# Editing a minibinder against a Chloroflexota flavodoxin-like domain-containing protein

Target sequence: MDKRILITYGTVAGSTKEVAQAIGEEMQNAGALVEIKPVEDVKSVAGYDGLVVGSAVRMFHLLGKTRRFLRKHKNALANLPLAFFVVCLTMGEETPENIKKAKGYAKPMLEVKNPVSLGLFGGCIDHDKLTDFFGKSMKSLPEQDHRDWDKIREWGKDTLAEMFD

Starting binder: MMTPEEIYEEIKRLLKELFEEAGREDRTLEDLEDDEIETEIAKLLESVSSTDEEAREKFERLKELILITAQMQ

Co-folded model of the target and the binder:
């Protein structure tokens, strides 16, 4: 059973890329053929058995590049098993209020299709990776990493099972 | 205390005002791609005189609002 999975992501500082890689490792370990690409490198979603689309959040919204990807490929995405994930500082604390906020950020994803799973993960501040104007403005905050790798990897494993069961 | 929506709208307003001052009245934050935002901010900063205190205050306010968005996590 060699399912071909595309994991695509929008990132600025790289933390969302690293989450996508961890998910991809779990799906590969479970026997899937996984490709991992940033959203800007995806020309077509044809030929995949399922998709995972992830994004960082800036200014309370999914990245613009991710929103464009969703609009461009909406019809094709709706015809495939589909999962989404969001990486944001809001999920550094998993309160009911923060979960509601993070689901709010995911609204453009949910408008494409009800996914097999929506992952909501904590983000990080890594000063070495804050190189653009928005990132540089955040360098006065302490470095922090709220990514729960056990949760992320378990989500990847469970999501693959849900896509094809 | 400002809500996330009020902060976002204020950032949009400041960028719109700066775009208008630079002769780009048809641009908004929602029109910009992520990679364009950095380029456009750099162009806006170059177009502002070092003695234009009103524009400098807008850029400082913009930096503050971006920091506040991170602090509201």
């Amino acid at each position: 059973m060699d399912k071909r999975i595309l994991i695509t992501y929008g990132t600025v500082a790289g933390s969302t890329k690293e989450v996508a890689q961890a998910i991809g490792e779990e799906m590969q370990n479970a026997g899937a053929l996984v490709e991992i690409k940033p959203v800007e490198d995806v020309k077509s979603v044809a030929g995949y058995d399922g998709l995972v689309v992830g994004s960082a959040v800036r200014m309370f919204h999914l990245l613009g590049k991710t929103r464009r990807f969703l609009r461009k490929h909406k019809n094709a995405l709706a015809n495939l098993p589909l999962a989404f994930f969001v990486v944001c500082l809001t999920m550094g604390e998993e309160t009911p209020e923060n979960i509601k906020k993070a689901k709010g950020y995911a609204k453009p994803m949910l408008e494409v299709k009800n996914p097999v799973s929506l992952g909501l993960f904590g983000g990080c501040i890594d000063h070495d990776k804050l190189t653009d104007f928005f990132g540089k403005s955040m360098k006065s905050l302490p470095e922090q990493d709220h990514r729960d790798w056990d949760k992320i990897r378990e989500w990847g494993k469970d999501t693959l099972a849900e896509m094809f069961d | 205390m400002m809500t996330p929506e009020e902060i976002y709208e204020e950032i949009k307003r400041l960028l719109k005002e700066l775009f208008e001052e630079a002769g780009r009245e048809d641009r908004t934050l929602e029109d910009l791609e992520d990679d364009e935002i950095e380029t456009e901010i750099a162009k806006l900063l170059e177009s502002v005189s070092s003695t234009d205190e009103e524009a400098r205050e807008k850029f400082e306010r913009l930096k503050e609002l971006i920091l506040i968005t991170a602090q509201m996590q």

Every structure and outcome here comes from computational prediction, and none from an experiment.

## Step 1: I37M+Q73R

Binder I37 is in helix 3 and Q73 is the last residue. Neither has assignable contacts, because the starting design cannot be placed reliably on the target.

The pair is predicted to improve binding and gives the new template. M37 lies against target F134, while R73 rests on target L89 and T90 and hydrogen-bonds to Q144. Flexible methionine plausibly fits an aromatic surface well, though either edit could be responsible.

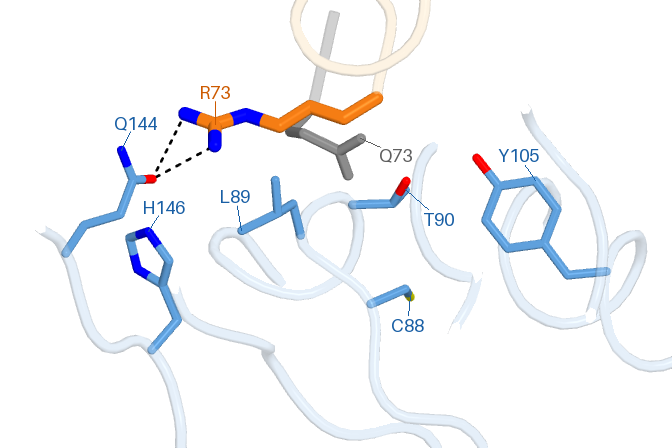
Q73R near target L89, T90 and Q144, with the old side chain gray, the new one orange and target residues blue. These views use one predicted model apiece and draw its polar contacts as dashes; the description keeps to bonds found in a majority of the models.

## Step 2: E33Q+M37F+L45K

Loop residue E33 touches target G64 and forms salt bridges with R67, R68 and R71. In helix 3, M37 meets target F134 and L45 meets F133.

These edits are predicted to impair binding, so the template stays. Q33 hydrogen-bonds to target R58 and R67 but cannot form salt bridges. F37 reaches target M59 as well as F134, while K45 leaves F133. The lost charge pairing and nonpolar contact are both likely costs.

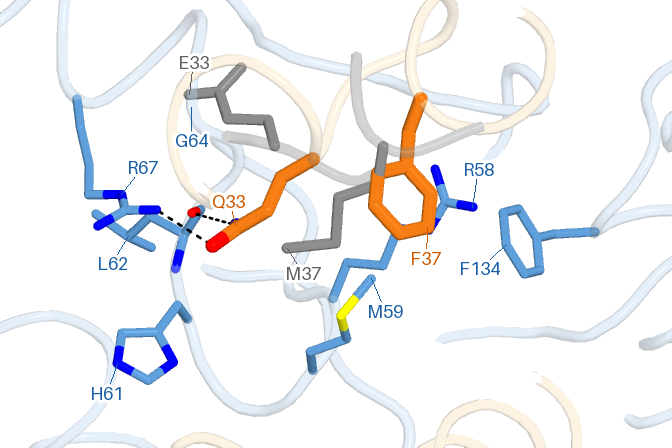
E33Q and M37F near target R58, M59, R67 and F134, with the old binder overlaid on the new pose.

## Step 3: E38N+I41A+R73Q

In helix 3, E38 hydrogen-bonds to the backbone of target F133 and F134 but sits close to D132, another acid. I41 touches both phenylalanines, and R73 contacts target L89, T90 and Q144.

Predicted binding improves, and all three edits carry forward. N38 keeps the backbone bonds and adds a hydrogen bond to target D132, probably relieving repulsion. A41 still touches target F133, and the restored Q73 only grazes L89, T90 and Y105. The arginine from step 1 is therefore dispensable here.

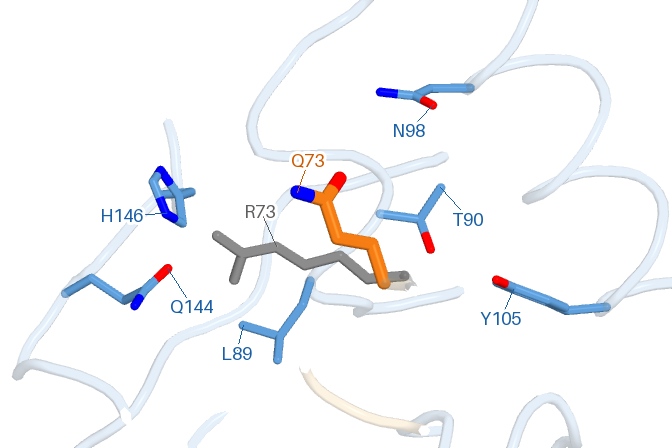
R73Q beside target L89, T90, Y105 and Q144.

## Step 4: E30K+T69I

E30, in helix 2, has no lasting target contact. T69, in helix 4, lies against target M59 and F60.

The model predicts impaired binding, and neither edit is kept. K30 makes no lasting contact either, and I69 retains the same partners, so the direct contacts explain little. Elsewhere, binder D35 trades its salt bridge with target K65 for one with R68.

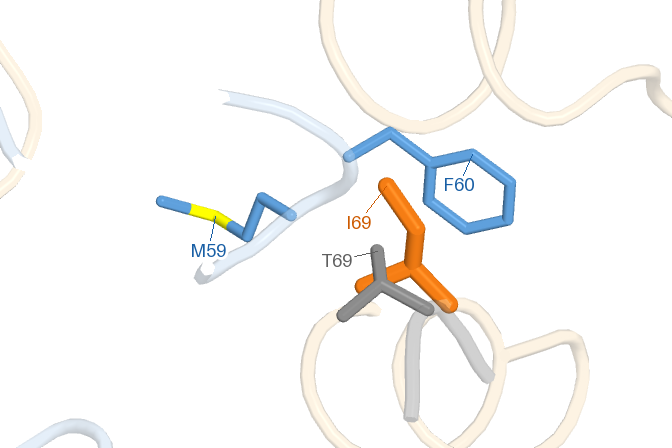
T69I beside target M59 and F60.

## Step 5: E30Y+D31F

Both positions are in helix 2. E30 has no regular partner, while D31 forms a salt bridge with target R67.

This change is predicted to impair binding greatly and is dropped. Y30 finds no partner, and F31 touches target F133, a different patch from R67. Binder M37 also loses target F134. The new aromatic contact may come at the price of a poorer seating for the binder.

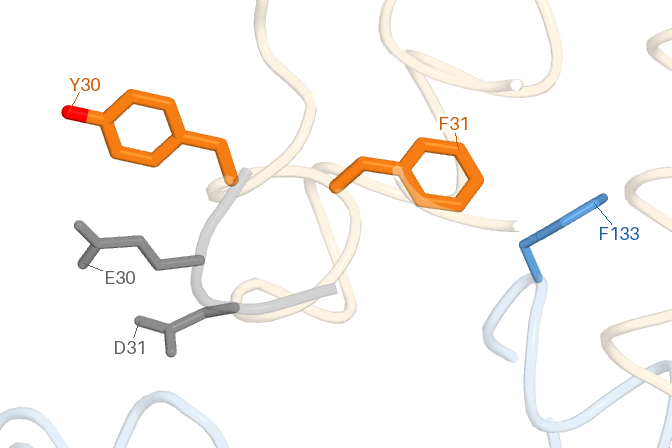
D31F and E30Y with target F133, the old binder overlaid on the new pose.

## Step 6: Y8V+L45E+A70L

Y8, in helix 1, contacts target M59 and H61. L45 touches target F133, and A70, in helix 4, touches M138.

Binding is predicted to be impaired, leaving the template unchanged. V8 keeps target M59 but exchanges H61 for F60, and binder T69 loses M59. E45 stays on target F133, while L70 adds L141. Shrinking the tyrosine or placing an acid against an aromatic ring could outweigh that addition.

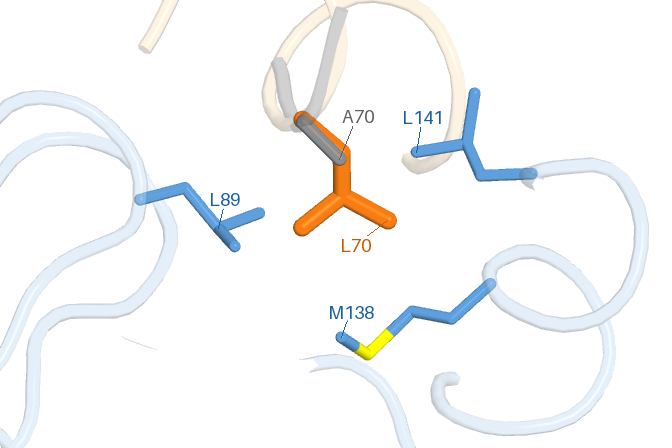
A70L among target L89, M138 and L141.

## Step 7: I66E+T69Q

On helix 4, I66 rests against target F134 and S137, and T69 against M59 and F60.

The prediction is a large impairment of binding, and the pair is discarded. The binder no longer has a dependable placement, so new contacts cannot be read. Burying glutamate against a largely nonpolar surface would be costly, although the longer Q69 may contribute too.

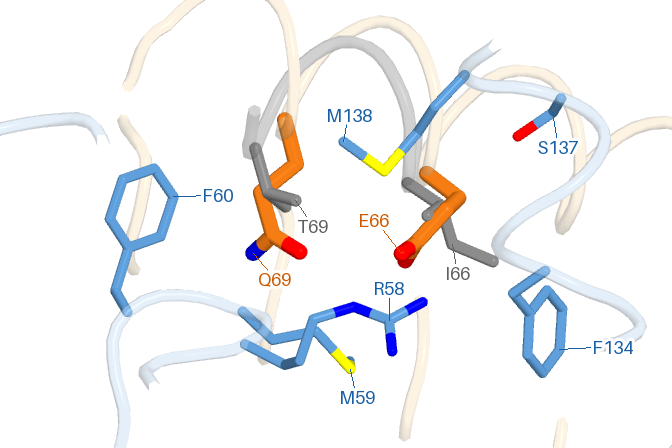
I66E and T69Q with target M59, F60, F134 and S137.

## Step 8: D34Q+Q73Y

D34, in helix 3, forms a salt bridge with target R68. Q73 only brushes target L89, T90 and Y105.

Together they are predicted to impair binding severely, and the template stands. Q34 hydrogen-bonds to the backbone of target R58, H61, L62 and G64, and Y73 settles on L89 and T90. These new contacts do not explain the decline, but removing an acid near the target's arginines may.

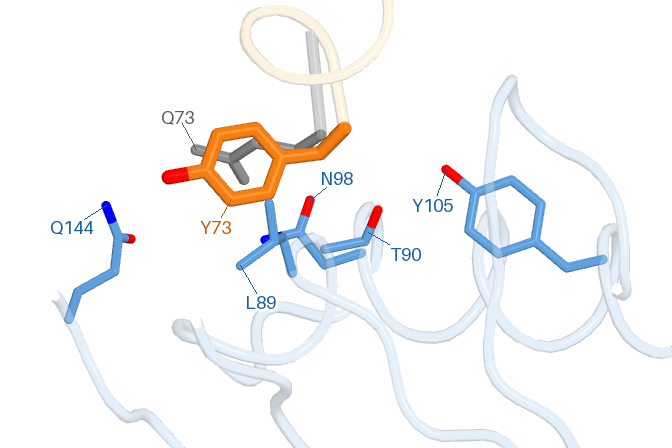
Q73Y near target L89, T90 and Y105.

## Step 9: P4F+I11E+E33R

In helix 1, P4 touches target F60 and I11 touches M59. E33 lies against target H61 and L63 and pairs with R67.

Predicted binding is strongly impaired, so the set is rejected. No reliable complex emerges. E11 would put a charge against methionine and R33 would face another arginine, but neither effect can be separated from that of the bulkier F4.

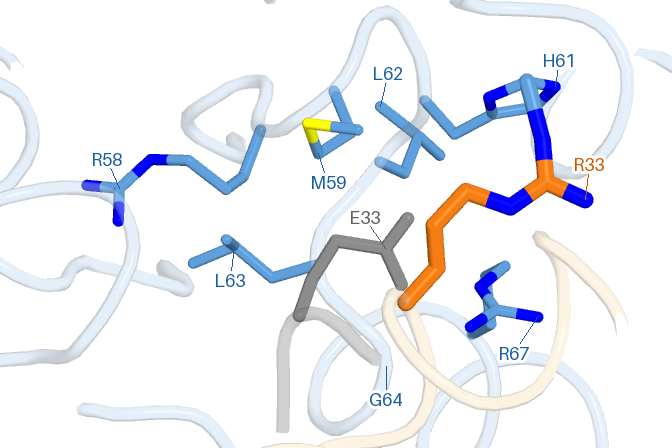
E33R near target H61, L63 and R67.

## Step 10: L15Q+A41G+L45K

L15, in helix 1, contacts target F134. A41 and L45 both contact target F133.

The trio is predicted to impair binding heavily and goes no further. Again the binder's position becomes uncertain. Each edit reduces the nonpolar character facing the two phenylalanines, a likely cause, and glycine may also destabilize helix 3.

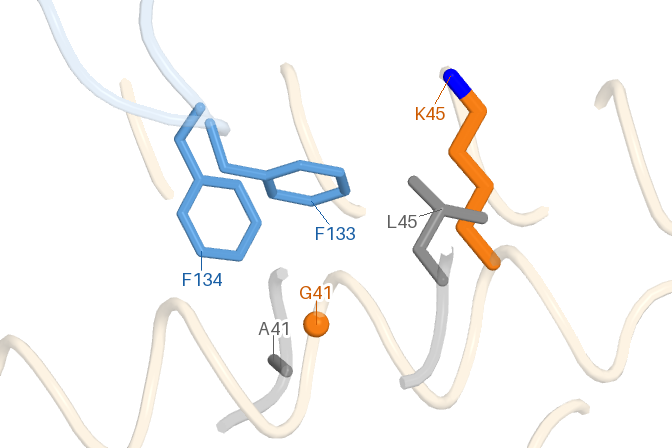
A41G and L45K beside target F133 and F134.

## Step 11: M72P+Q73E

M72, at the end of helix 4, lies on target F60. Q73 lightly touches target L89, T90 and Y105.

A large impairment of binding is predicted, and the template is retained. The binder shifts, P72 has no lasting contact, and E73 forms a salt bridge with target K101. That bridge apparently cannot offset the lost F60 contact or proline's possible distortion of the helix end.

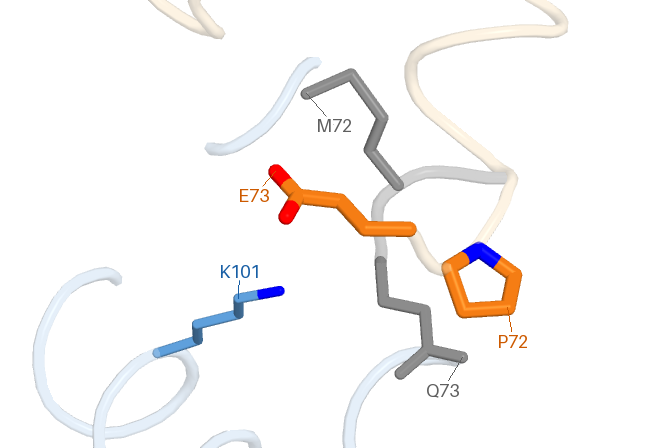
Q73E and M72P with target K101, the old binder overlaid on the new pose.

## Step 12: D34H+D35N+L62F

D34 pairs with target R68. Its neighbor D35 pairs with target K65 but also sits near the like-charged E40. Binder L62, in helix 4, touches target F133.

These edits are predicted to impair binding sharply, and none survives. The binder moves, leaving H34 and N35 just skimming target D132 and T131, respectively. F62 keeps target F133, but binder M37 and N38 lose F134, and A41 loses F133. Removing both acids or adding bulk at 62 may unseat helix 3.

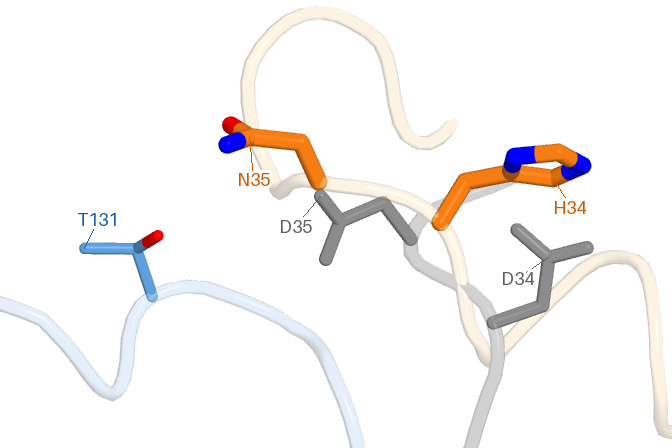
D35N and D34H with target T131, the old binder overlaid on the new pose.

## Step 13: E33R+L62M

E33 contacts target H61, L63 and R67, and binder L62 contacts target F133.

Here too the edits are predicted to impair binding greatly and are dropped. R33 lies on target M59 and H61 without a salt bridge, while M62 keeps F133. Binder M37 loses target F134, and N38 loses its hydrogen bond to D132. Charge reversal is the natural suspect, as in step 9, though neither step tests it alone.

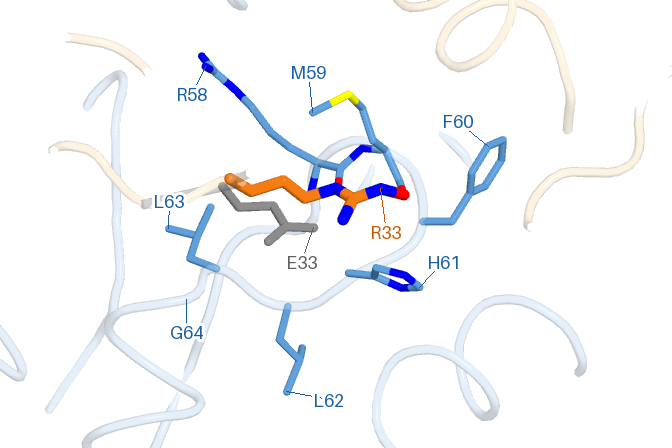
E33R beside target M59 and H61.

## Step 14: E33D+D35G+S50D

E33 touches target H61 and L63 and pairs with R67. D35 has target K65 and E40 nearby, while loop residue S50 makes no lasting contact.

This combination is predicted to improve binding and becomes the template. D33 touches target G64 and pairs with R68, while G35 and D50 have no regular partners. Binder D34 gains a hydrogen bond to the backbone of target G64, I66 reaches M59, and N38 adds F133 contact while losing its D132 hydrogen bond. The shorter acid and the removal of a charge near target E40 may allow a closer fit.

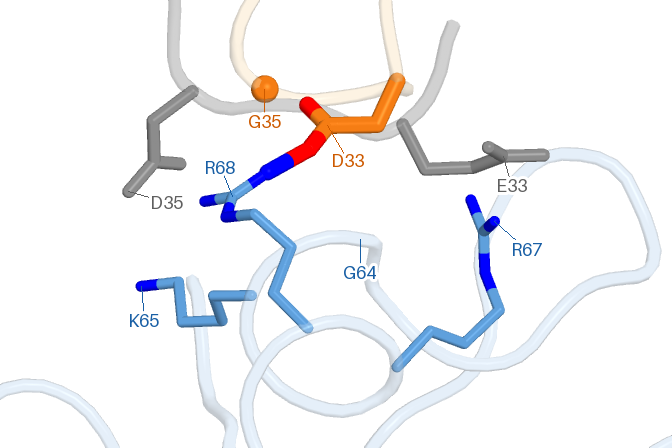
E33D and D35G near target G64, K65, R67 and R68, with the old binder overlaid on the new pose.

## Step 15: N38Q+A41E

N38 nestles against target D132, F133 and F134, hydrogen-bonding to the backbone of both phenylalanines. A41 touches target F133.

Binding is predicted to be severely impaired, so the template holds. Neither new residue keeps a lasting contact, and binder I7 loses target F60. Length alone is an incomplete explanation, since the longer E38 and I41 both made contact earlier. A charge at 41 facing target F133 is a plausible culprit.

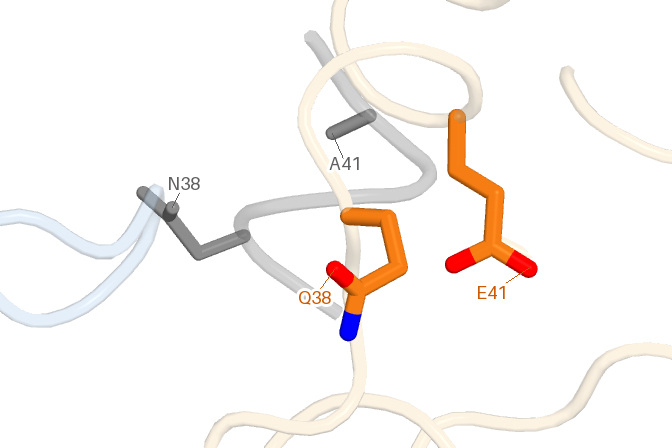
N38Q and A41E, with the old binder overlaid on the new pose and no target residue close enough to draw.

## Step 16: L45H+L67V

L45 rests on target F133. Binder L67, in helix 4, rests on target L141.

The model predicts improved binding, and both edits join the template. H45 keeps target F133, and V67 touches S137 as well as L141. Binder A41 gains target F134, D34 gains R58, and Q73 hydrogen-bonds to the backbone of V57. Histidine's ring may suit phenylalanine better than the charged lysine and glutamate tried earlier, and the smaller valine may let helix 4 approach more closely.

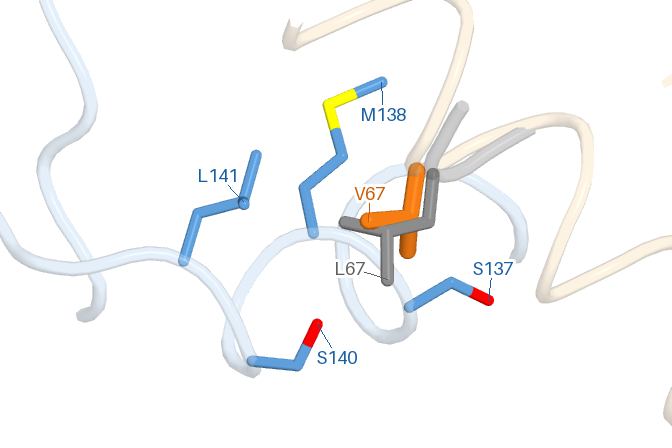
L67V among target S137, M138, S140 and L141.

## Step 17: E36D+I68L+T69S

E36, in helix 3, only grazes target R68. Binder I68 has no lasting contact, and T69 touches target M59 and F60.

Conservative as they are, the edits are predicted to impair binding and are not adopted. D36 and L68 lack regular partners, and S69 keeps only target F60. Binder M37 also loses target M59, and Q73 loses its V57 bond. Threonine's methyl group may help fill the space beside target M59.

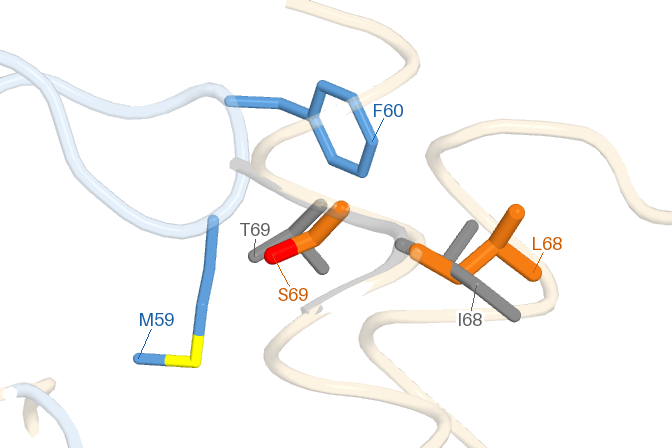
T69S and I68L with target M59 and F60.

## Step 18: Y8L+F59I+Q71W

Y8 contacts target M59 and H61. In helix 4, binder F59 touches target F133, and Q71 touches L141.

Predicted binding is impaired, and the template stays. I59 hardly reaches target F133, and W71 gains no new partner. L8 exchanges target H61 for F60 while binder T69 loses M59, just as in step 6. That repetition suggests the tyrosine helps organize this patch.

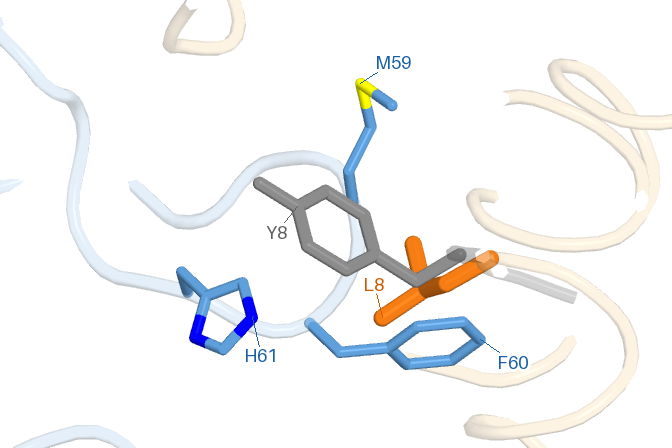
Y8L beside target M59, F60 and H61.

## Step 19: D33E+I66V

D33 touches target G64 and pairs with R68. I66 spans target M59, F134 and M138.

The pair is predicted to impair binding greatly and is discarded. E33 pairs with target R67 instead, and V66 keeps only F134. Binder D34 loses target R58, M37 loses M59, and Q73 loses its V57 bond. Valine is probably too short to link the nonpolar patches, though the longer acid may share the blame.

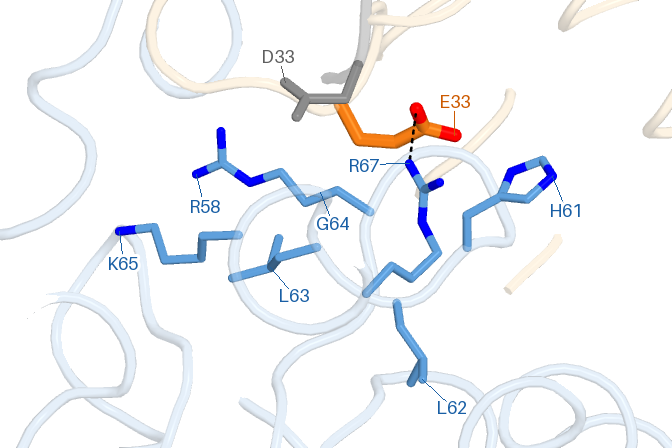
D33E near target G64, K65 and R67.

## What this target wants from a binder

The best design comes from step 16 and is predicted to bind far better than the start, with a confidently modelled interface. It carries E33D+D35G+I37M+E38N+I41A+L45H+S50D+L67V.

Final binder: MMTPEEIYEEIKRLLKELFEEAGREDRTLEDLDDGEMNTEAAKLHESVSDTDEEAREKFERLKELIVITAQMQ

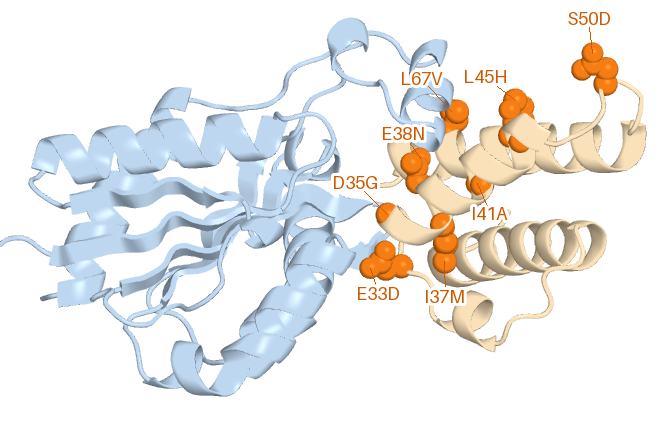
The final complex, with the target pale blue, the binder pale orange and side chains that differ from the start as orange spheres.

Since the edits always come in groups, individual preferences remain inferences. The predictions favor mostly nonpolar coverage of two target patches. Binder A41, A42, H45, F59 and L62 cover target F133 and F134, while P4, I7, Y8, I11, T69 and M72 cover M59, F60 and H61. Binder M37 and I66 link the patches, and V67, A70 and Q71 extend the contact to target S137, M138 and L141.

Around these, the predictions favor short acids at binder 33 and 34, near target G64 and R68, and a neutral asparagine at 38 that bonds to the backbone of target F133 and F134. Terminal Q73 adds hydrogen bonds to the target backbone at V57, M59, F60, L89 and T90.

They disfavor designs with charges at binder 11, 41, 45 or 66, arginine at 33, no acid at 34, proline at 72, or smaller side chains at 8, 59, 66 or 69. Extra contacts alone do not ensure better predicted binding, especially when the rest of the binder loses its fit.